# Fitting a nanobody to argininosuccinate lyase

How do you grip a surface that is both greasy and acidic? That is the problem at this site on argininosuccinate lyase from Alphaproteobacteria, where strands offer hydrophobic side chains and exposed backbone, while the neighbouring loops carry carboxylates. Every effect on binding here is calculated from a predicted structure of the complex; neither structures nor outcomes are measured.

The target sequence, possibly a single domain: MKKLLPAASAAALLAFQAPAFAEDLDFLLVNESSADLVEFNVSPASSDSWEENLLDGGYLAPGYEIGVLIADGATTCVYDIRGGFSDGSEAEDFGLDLCELGEYTFTD

The starting nanobody: QVQLVESGGGLVQPGRSLRLSCAASGYTISGKTMAWYRQAPGKQRELVASINPGNIALYADSVKGRFTISRDNGKNTVYLQMNSLKPEDTAVYYCNVPAEGYWGQGTQVTVSS

Computed backbone of the complex, before any changes:
């Protein structure tokens, strides 16, 4: 039997070269506090600063919910969240695993 | 002088798709949150979707999973892809820069059999 040169490794190399694909993260933001949510910021946990307010010019009333889609192209699951409320209060939550979290709820 | 010009509206049957565009001039959208609102006859204007500079978006419950907001900073344009359209999506759709209070003239979307 004659040994052929290994050309089969080219197929294996092509398989391992498939690019890692960042998945969009999708969750429900719920306001179960007693005040209107008037500011909402979401940033990767690695960021030193907040992204721009997503609710500027709008609000999420108590008892209401809104969908959030993160399509920033990142592969991280870990984000920071901030909410600003009409009564002047603020809530922050750092290091959230948004790959596991289907819903985030602001409470009093 | 800032202009936001919406386009892509029209009359479509339920279940069909439309893609709205909002071309900005006199204002650079890079680094800014952009939004789509809509107003149906006899109703208050409501937020449909917003998107921040990092491509994180909010969606009204009524459109989540069907509509997608996106931006192309190089074209200074914001889009709204509207899939699985329903009669209750019938409205004038407005592009908006929330931080500045700039509004487009609106584009009519009518979903009717």
């Amino acid at each position: 039997m004659k040994k052929l040169l290994p050309a089969a490794s080219a197929a294996a190399l092509l398989a391992f070269q498939a690019p890692a694909f960042a998945e969009d993260l999708d969750f429900l933001l719920v306001n179960e506090s007693s005040a209107d949510l008037v500011e909402f910021n979401v940033s990767p946990a690695s960021s030193d600063s907040w992204e721009e307010n997503l609710l500027d010019g709008g609000y999420l009333a108590p008892g209401y919910e809104i969908g959030v889609l993160i399509a920033d192209g990142a592969t991280t699951c870990v984000y920071d969240i901030r909410g600003g409320f009409s009564d002047g209060s603020e809530a922050e939550d750092f290091g959230l695993d948004l790959c596991e979290l289907g819903e985030y709820t602001f409470t009093d | 002088q800032v202009q936001l010009v919406e386009s892509g509206g029209g009359l479509v049957q339920p279940g069909r798709s439309l893609r709205l565009s909002c071309a900005a001039s006199g204002y650079t959208i890079s680094g800014k949150t952009m939004a789509w609102y809509r107003q149906a006859p006899g109703k208050q204007r409501e937020l449909v979707a917003s998107i921040n500079p990092g491509n994180i978006a909010l969606y009204a419950d009524s459109v989540k999973g069907r509509f997608t907001i996106s931006r192309d900073n190089g074209k200074n344009t914001v889009y709204l892809q509207m899939n699985s359209l329903k009669p209750e999506d019938t409205a004038v759709y407005y592009c908006n820069v929330p931080a500045e209070g700039y509004w487009g003239q609106g584009t009519q979307v009518t979903v009717s059999s």

Numbering runs sequentially along each chain, without an antibody scheme. Initially, the binder's CDR2 pairs its backbone with target G67, L69 and A71, CDR1 reaches target E52, and CDR3 touches target D56. Each step modifies the incumbent, our best design so far.

## N52Q

We begin in CDR2, where binder N52 rests against target L54. Under the N52Q variant, the predicted interaction is strongly disfavoured. No reliable pose emerges. The amide is retained, so the extra length may be the trouble.

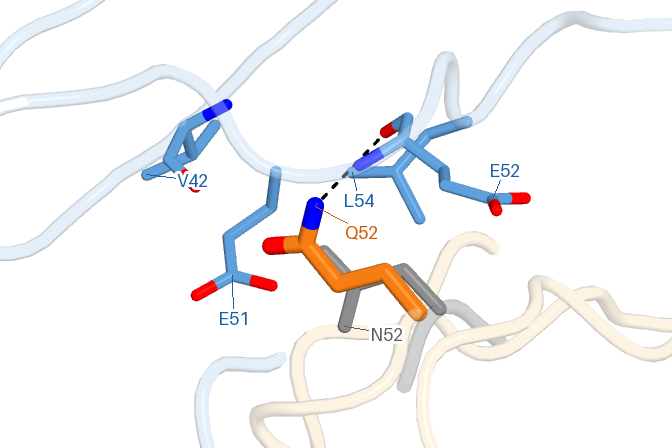
N52Q near target V42, E51, E52 and L54, with the old side chain gray, the new one orange and target residues blue. Here and below, any dashes link polar atoms that lie close in one sampled model; some don't hold up in repeat predictions, and the text doesn't count them.

## T33H

Binder T33, in CDR1, hydrogen-bonds to target E52 and the backbone of N53. For T33H, computed binding is far lower, and the binder cannot be placed with confidence. A bulky ring probably cannot reproduce the short hydroxyl's geometry.

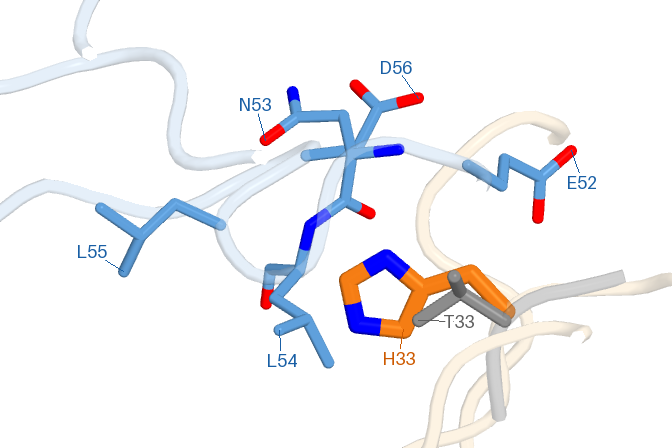
T33H laid onto the earlier design's pose, near target E52, N53, L54 and D56.

## G54I + A57S

Now two CDR2 replacements together. Binder G54 grazes target E51 and D72, while A57 pairs backbones with target L69. The prediction for G54I + A57S is an improvement, giving us a new incumbent.

Binder S57 keeps the pairing, and I54 settles against target P44, E51 and D72. Filling the space left by glycine plausibly helps, but we cannot separate the two contributions.

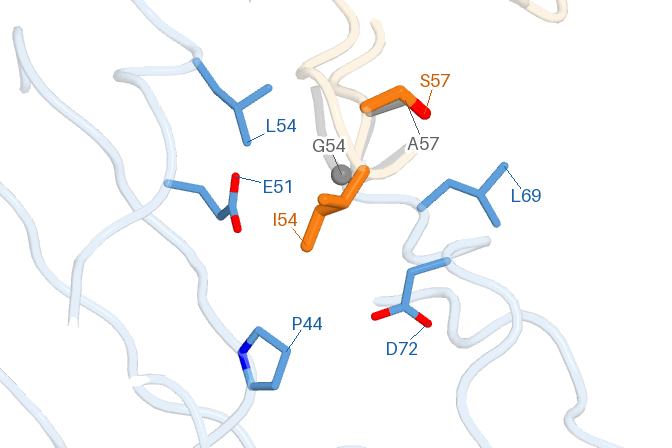
G54I + A57S with target P44, E51, L69 and D72.

## I56M

Binder I56, also in CDR2, nestles among target V42, L54 and I70. Against the incumbent, I56M is predicted to make a much poorer binder, with no dependable pose. Methionine is hydrophobic too, so its longer, unbranched shape may be the mismatch.

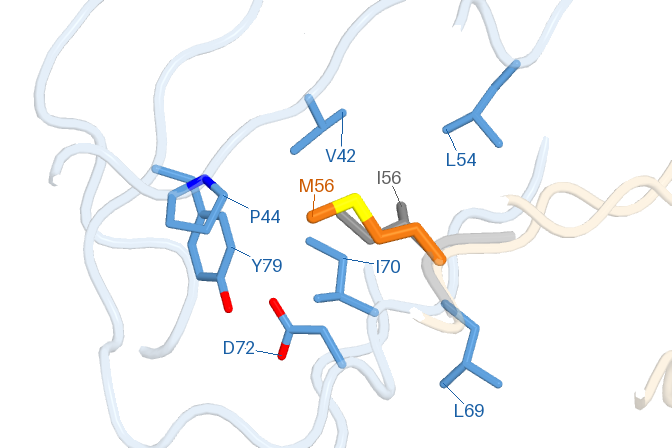
I56M with target V42, L54 and I70.

## N55V

Next door, binder N55 makes a backbone hydrogen bond with target A71. Once N55V is in the sequence, expected affinity is far lower, and the pose is uncertain. Why should a side chain matter to a backbone bond? Asparagine tolerates turn conformations that valine resists, so the loop's shape may suffer.

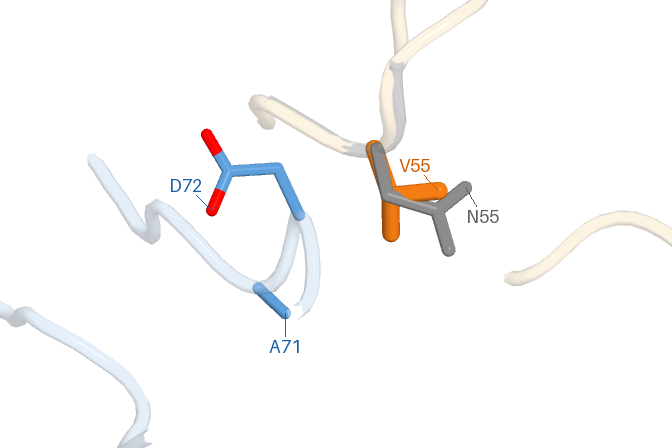
N55V beside target A71 and D72.

## I51R

Binder I51, at the base of CDR2, only brushes target L54. With I51R, the modelled interaction is heavily disfavoured. Arginine makes glancing contact with target L54 and A71, which explains little. Perhaps isoleucine supports the loop from within.

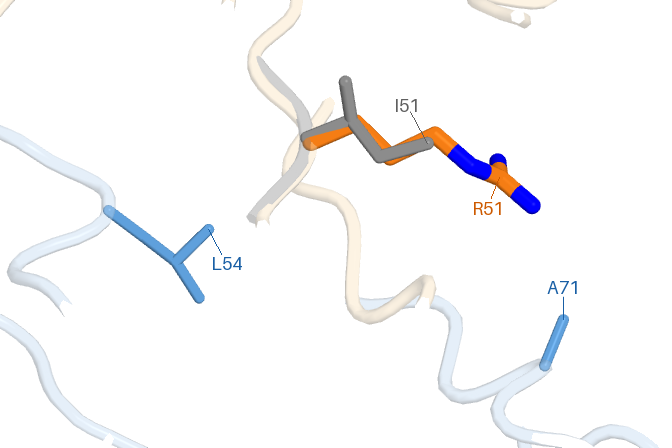
I51R near target L54 and A71.

## S50G

Binder S50, in CDR2, hydrogen-bonds to the backbone of target L54. For S50G, predicted binding is much lower. Glycine keeps no persistent contact with the target, suggesting that the small hydroxyl is an important anchor.

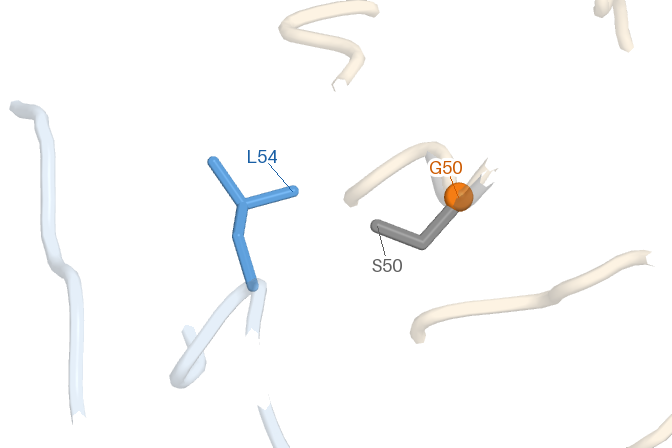
S50G beside target L54.

## N52Y

Back to binder N52 and its contact with target L54. Our computed summary for N52Y is a major setback, without a trustworthy pose. Glutamine and tyrosine are both larger than asparagine, so space here is probably tight.

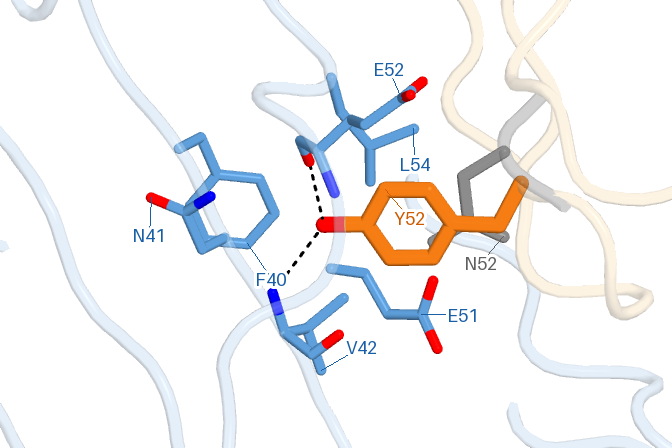
N52Y among target F40, V42, E52 and L54.

## S57Y

Binder S57 pairs its backbone with target L69. Compared with the incumbent, S57Y is predicted to give a poorer binder. Yet the pairing survives, tyrosine lies against target L69 and A71, and binder framework Y37 gains contact with target G58. These contacts do not explain the decline, and they warn us that touching more need not help.

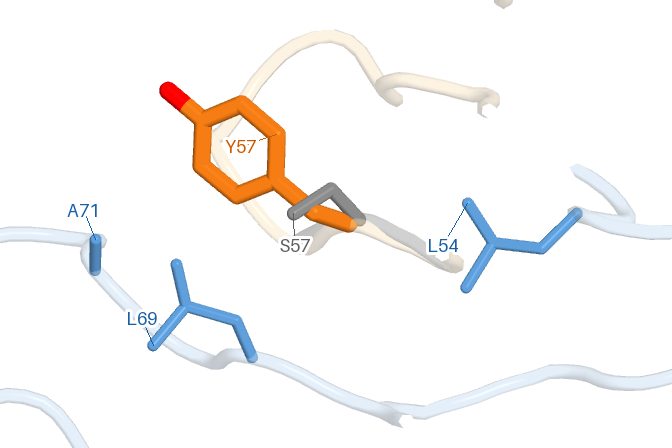
S57Y with target L54, L69 and A71.

## K32R

In CDR1, binder K32 scarcely reaches target E52. Once K32R is in, predicted affinity is higher, and we carry it forward. Arginine forms a salt bridge with E52. The charge is the same, so the gain likely comes from the reach and hydrogen-bonding geometry of the guanidinium group.

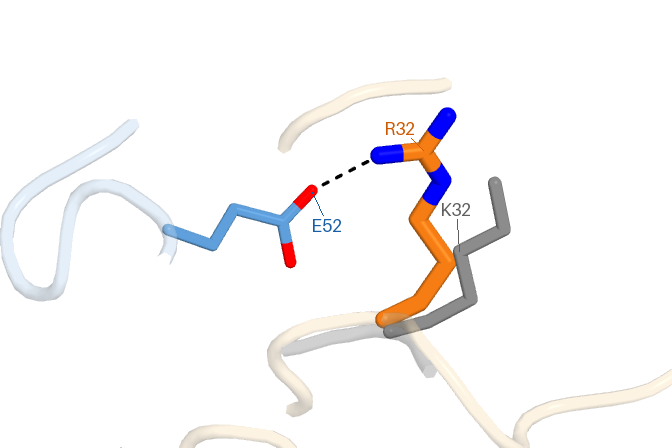
K32R beside target E52.

## A99V

Binder A99, in CDR3, lightly touches target E52 and D56. Under A99V, the computed interaction is sharply disfavoured. Valine holds no lasting target contact, and binder I56 loses target L54. Added bulk might shift the binder, though the contacts leave the cause unclear.

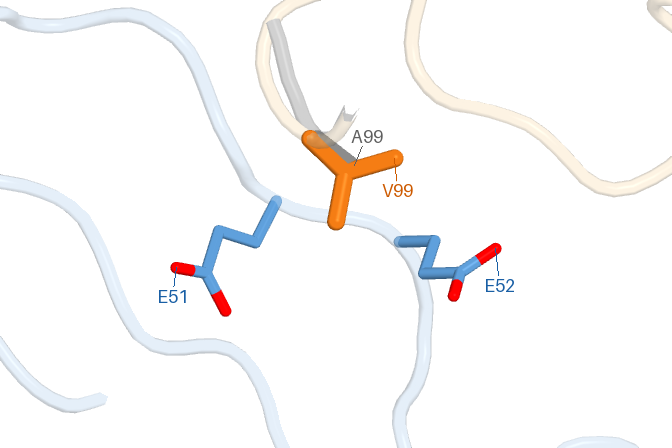
A99V near target E51 and E52, with the old binder laid onto the new pose.

## I56N

We return to binder I56, set against target V42, L54 and I70. For I56N, modelled binding is far lower, and no convincing pose appears. A polar amide would presumably give up water here without finding hydrogen-bond partners among those side chains.

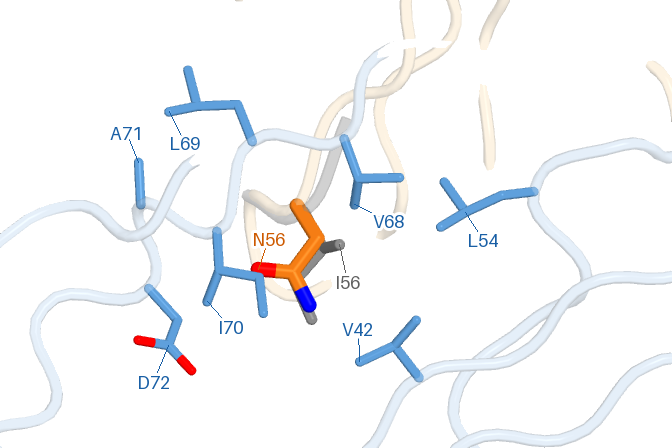
I56N laid onto the earlier design's pose, near target V42, L54 and I70.

## I56V

Take the same isoleucine, with the same hydrophobic neighbours. The predicted verdict on I56V is a roughly neutral change, so the incumbent keeps I56. Valine still meets target V42, L54 and I70. Taken with methionine and asparagine, this suggests a preference for compact, nonpolar side chains branched at the beta carbon.

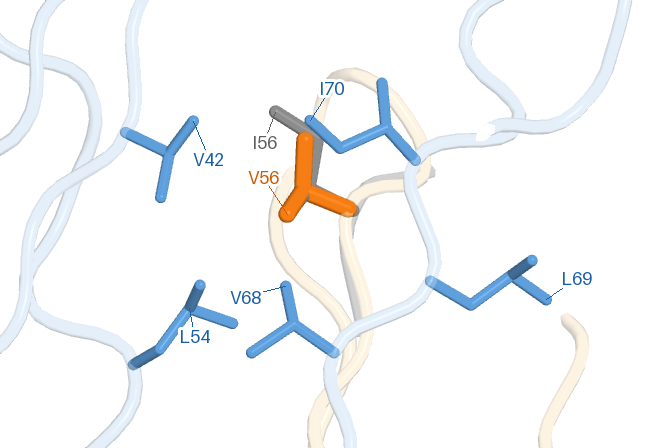
I56V with target V42, L54 and I70.

## L58I

Binder L58, in CDR2, covers target F40, L54, L55, I66 and V68. Against the incumbent, L58I is predicted to make a better binder, and it takes over. Isoleucine meets the same residues, while binder I56 loses target L54, so the contacts do not account for the gain. Beta branching may suit this extended backbone, or simply fit the patch more snugly.

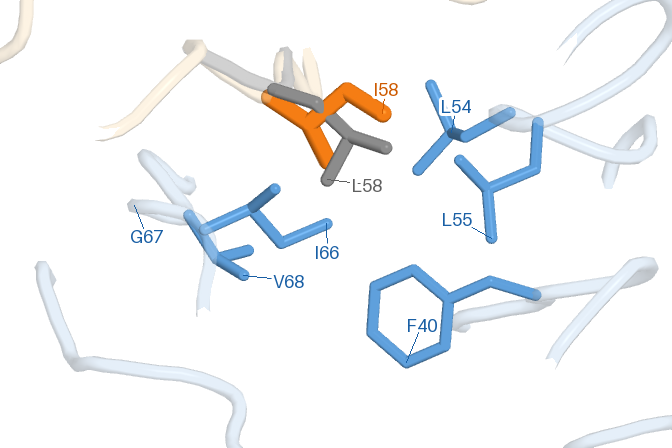
L58I with target F40, L54, L55, I66 and V68.

## I54H

Binder I54 now leans on target P44 and E51. With I54H in the sequence, expected affinity is much lower, and the placement is unreliable. Despite the nearby acids, a flat, polar ring may fit beside the proline less well than an aliphatic group does.

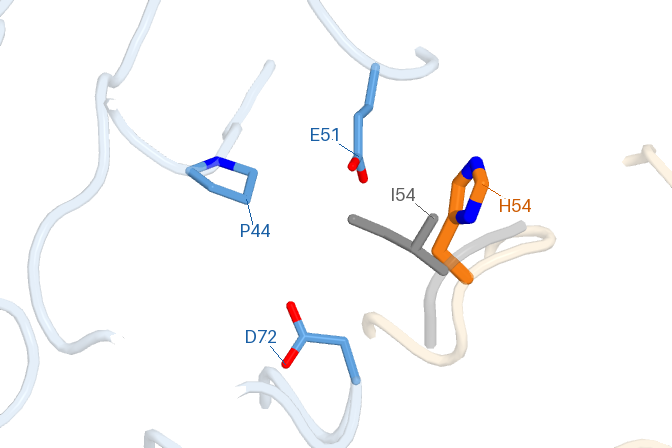
I54H near target P44, E51 and D72.

## R32L

Binder R32 holds the salt bridge to target E52. Under R32L, the predicted interaction is disfavoured. Leucine only skims E52 and cannot pair with its charge. As lysine also makes little contact, both charge and geometry appear to matter.

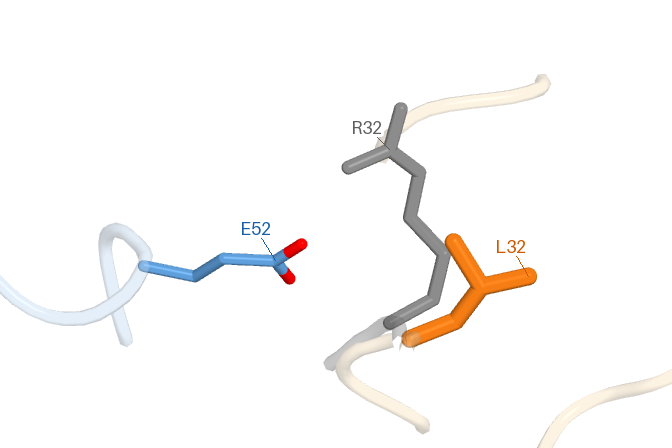
R32L beside target E52.

## S50R

Consider binder S50 again, hydrogen-bonded to the backbone of target L54. For S50R, computed binding is far lower.

Arginine bonds to the backbone of target D56 instead. Binder P53 gains contact with target E52, and binder S57 gains a hydrogen bond to the backbone of L69. But binder R32 loses its salt bridge, binder Y37 its hydrogen bond to target G57, and binder I58 its contact with target L55. The long side chain seems to rearrange the interface and, like glycine, forfeits serine's anchor.

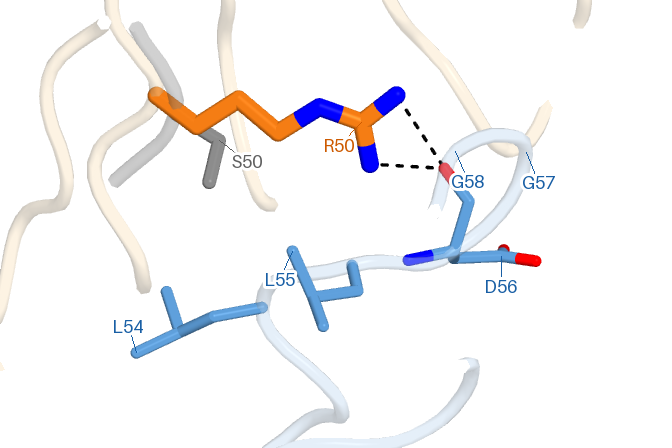
S50R alongside target L54, L55, D56, G57 and G58.

## K32R + G54I + A57S + L58I

The best design overall carries these four replacements. It is predicted to bind far better than the starting nanobody, and its interface is modelled with confidence.

Its sequence: QVQLVESGGGLVQPGRSLRLSCAASGYTISGRTMAWYRQAPGKQRELVASINPINISIYADSVKGRFTISRDNGKNTVYLQMNSLKPEDTAVYYCNVPAEGYWGQGTQVTVSS

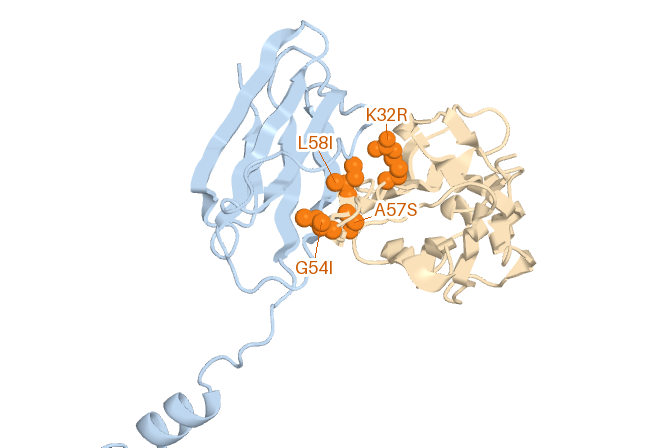
The whole final complex, with the target pale blue, the binder pale orange and side chains that differ from the start as orange spheres.

## What this target wants

The predictions favour an interface built around CDR2, with binder N55, S57 and Y59 pairing backbones with target A71, L69 and G67. Aliphatic side chains supply the hydrophobic fit: isoleucine or valine at binder 56 against target V42 and I70, and isoleucine at 58 over the patch around target F40 and V68. Isoleucine at binder 54, beside target P44, is also favoured, though its gain is seen only together with S57.

On the target's acidic loop, they favour precisely placed polar groups: binder R32 and T33 at target E52, and the hydroxyl of binder S50 at the backbone of target L54.

They argue against enlarging binder T33, S50, N52, S57 or A99, and against removing the hydroxyl at 50 or the charge at 32. Also disfavoured in the binder are methionine or asparagine at 56, histidine at 54 and valine at 55. Finally, an acidic target is no general invitation to arginine: it is predicted to help at binder 32, where it forms a salt bridge, and to hurt badly at 50 and 51.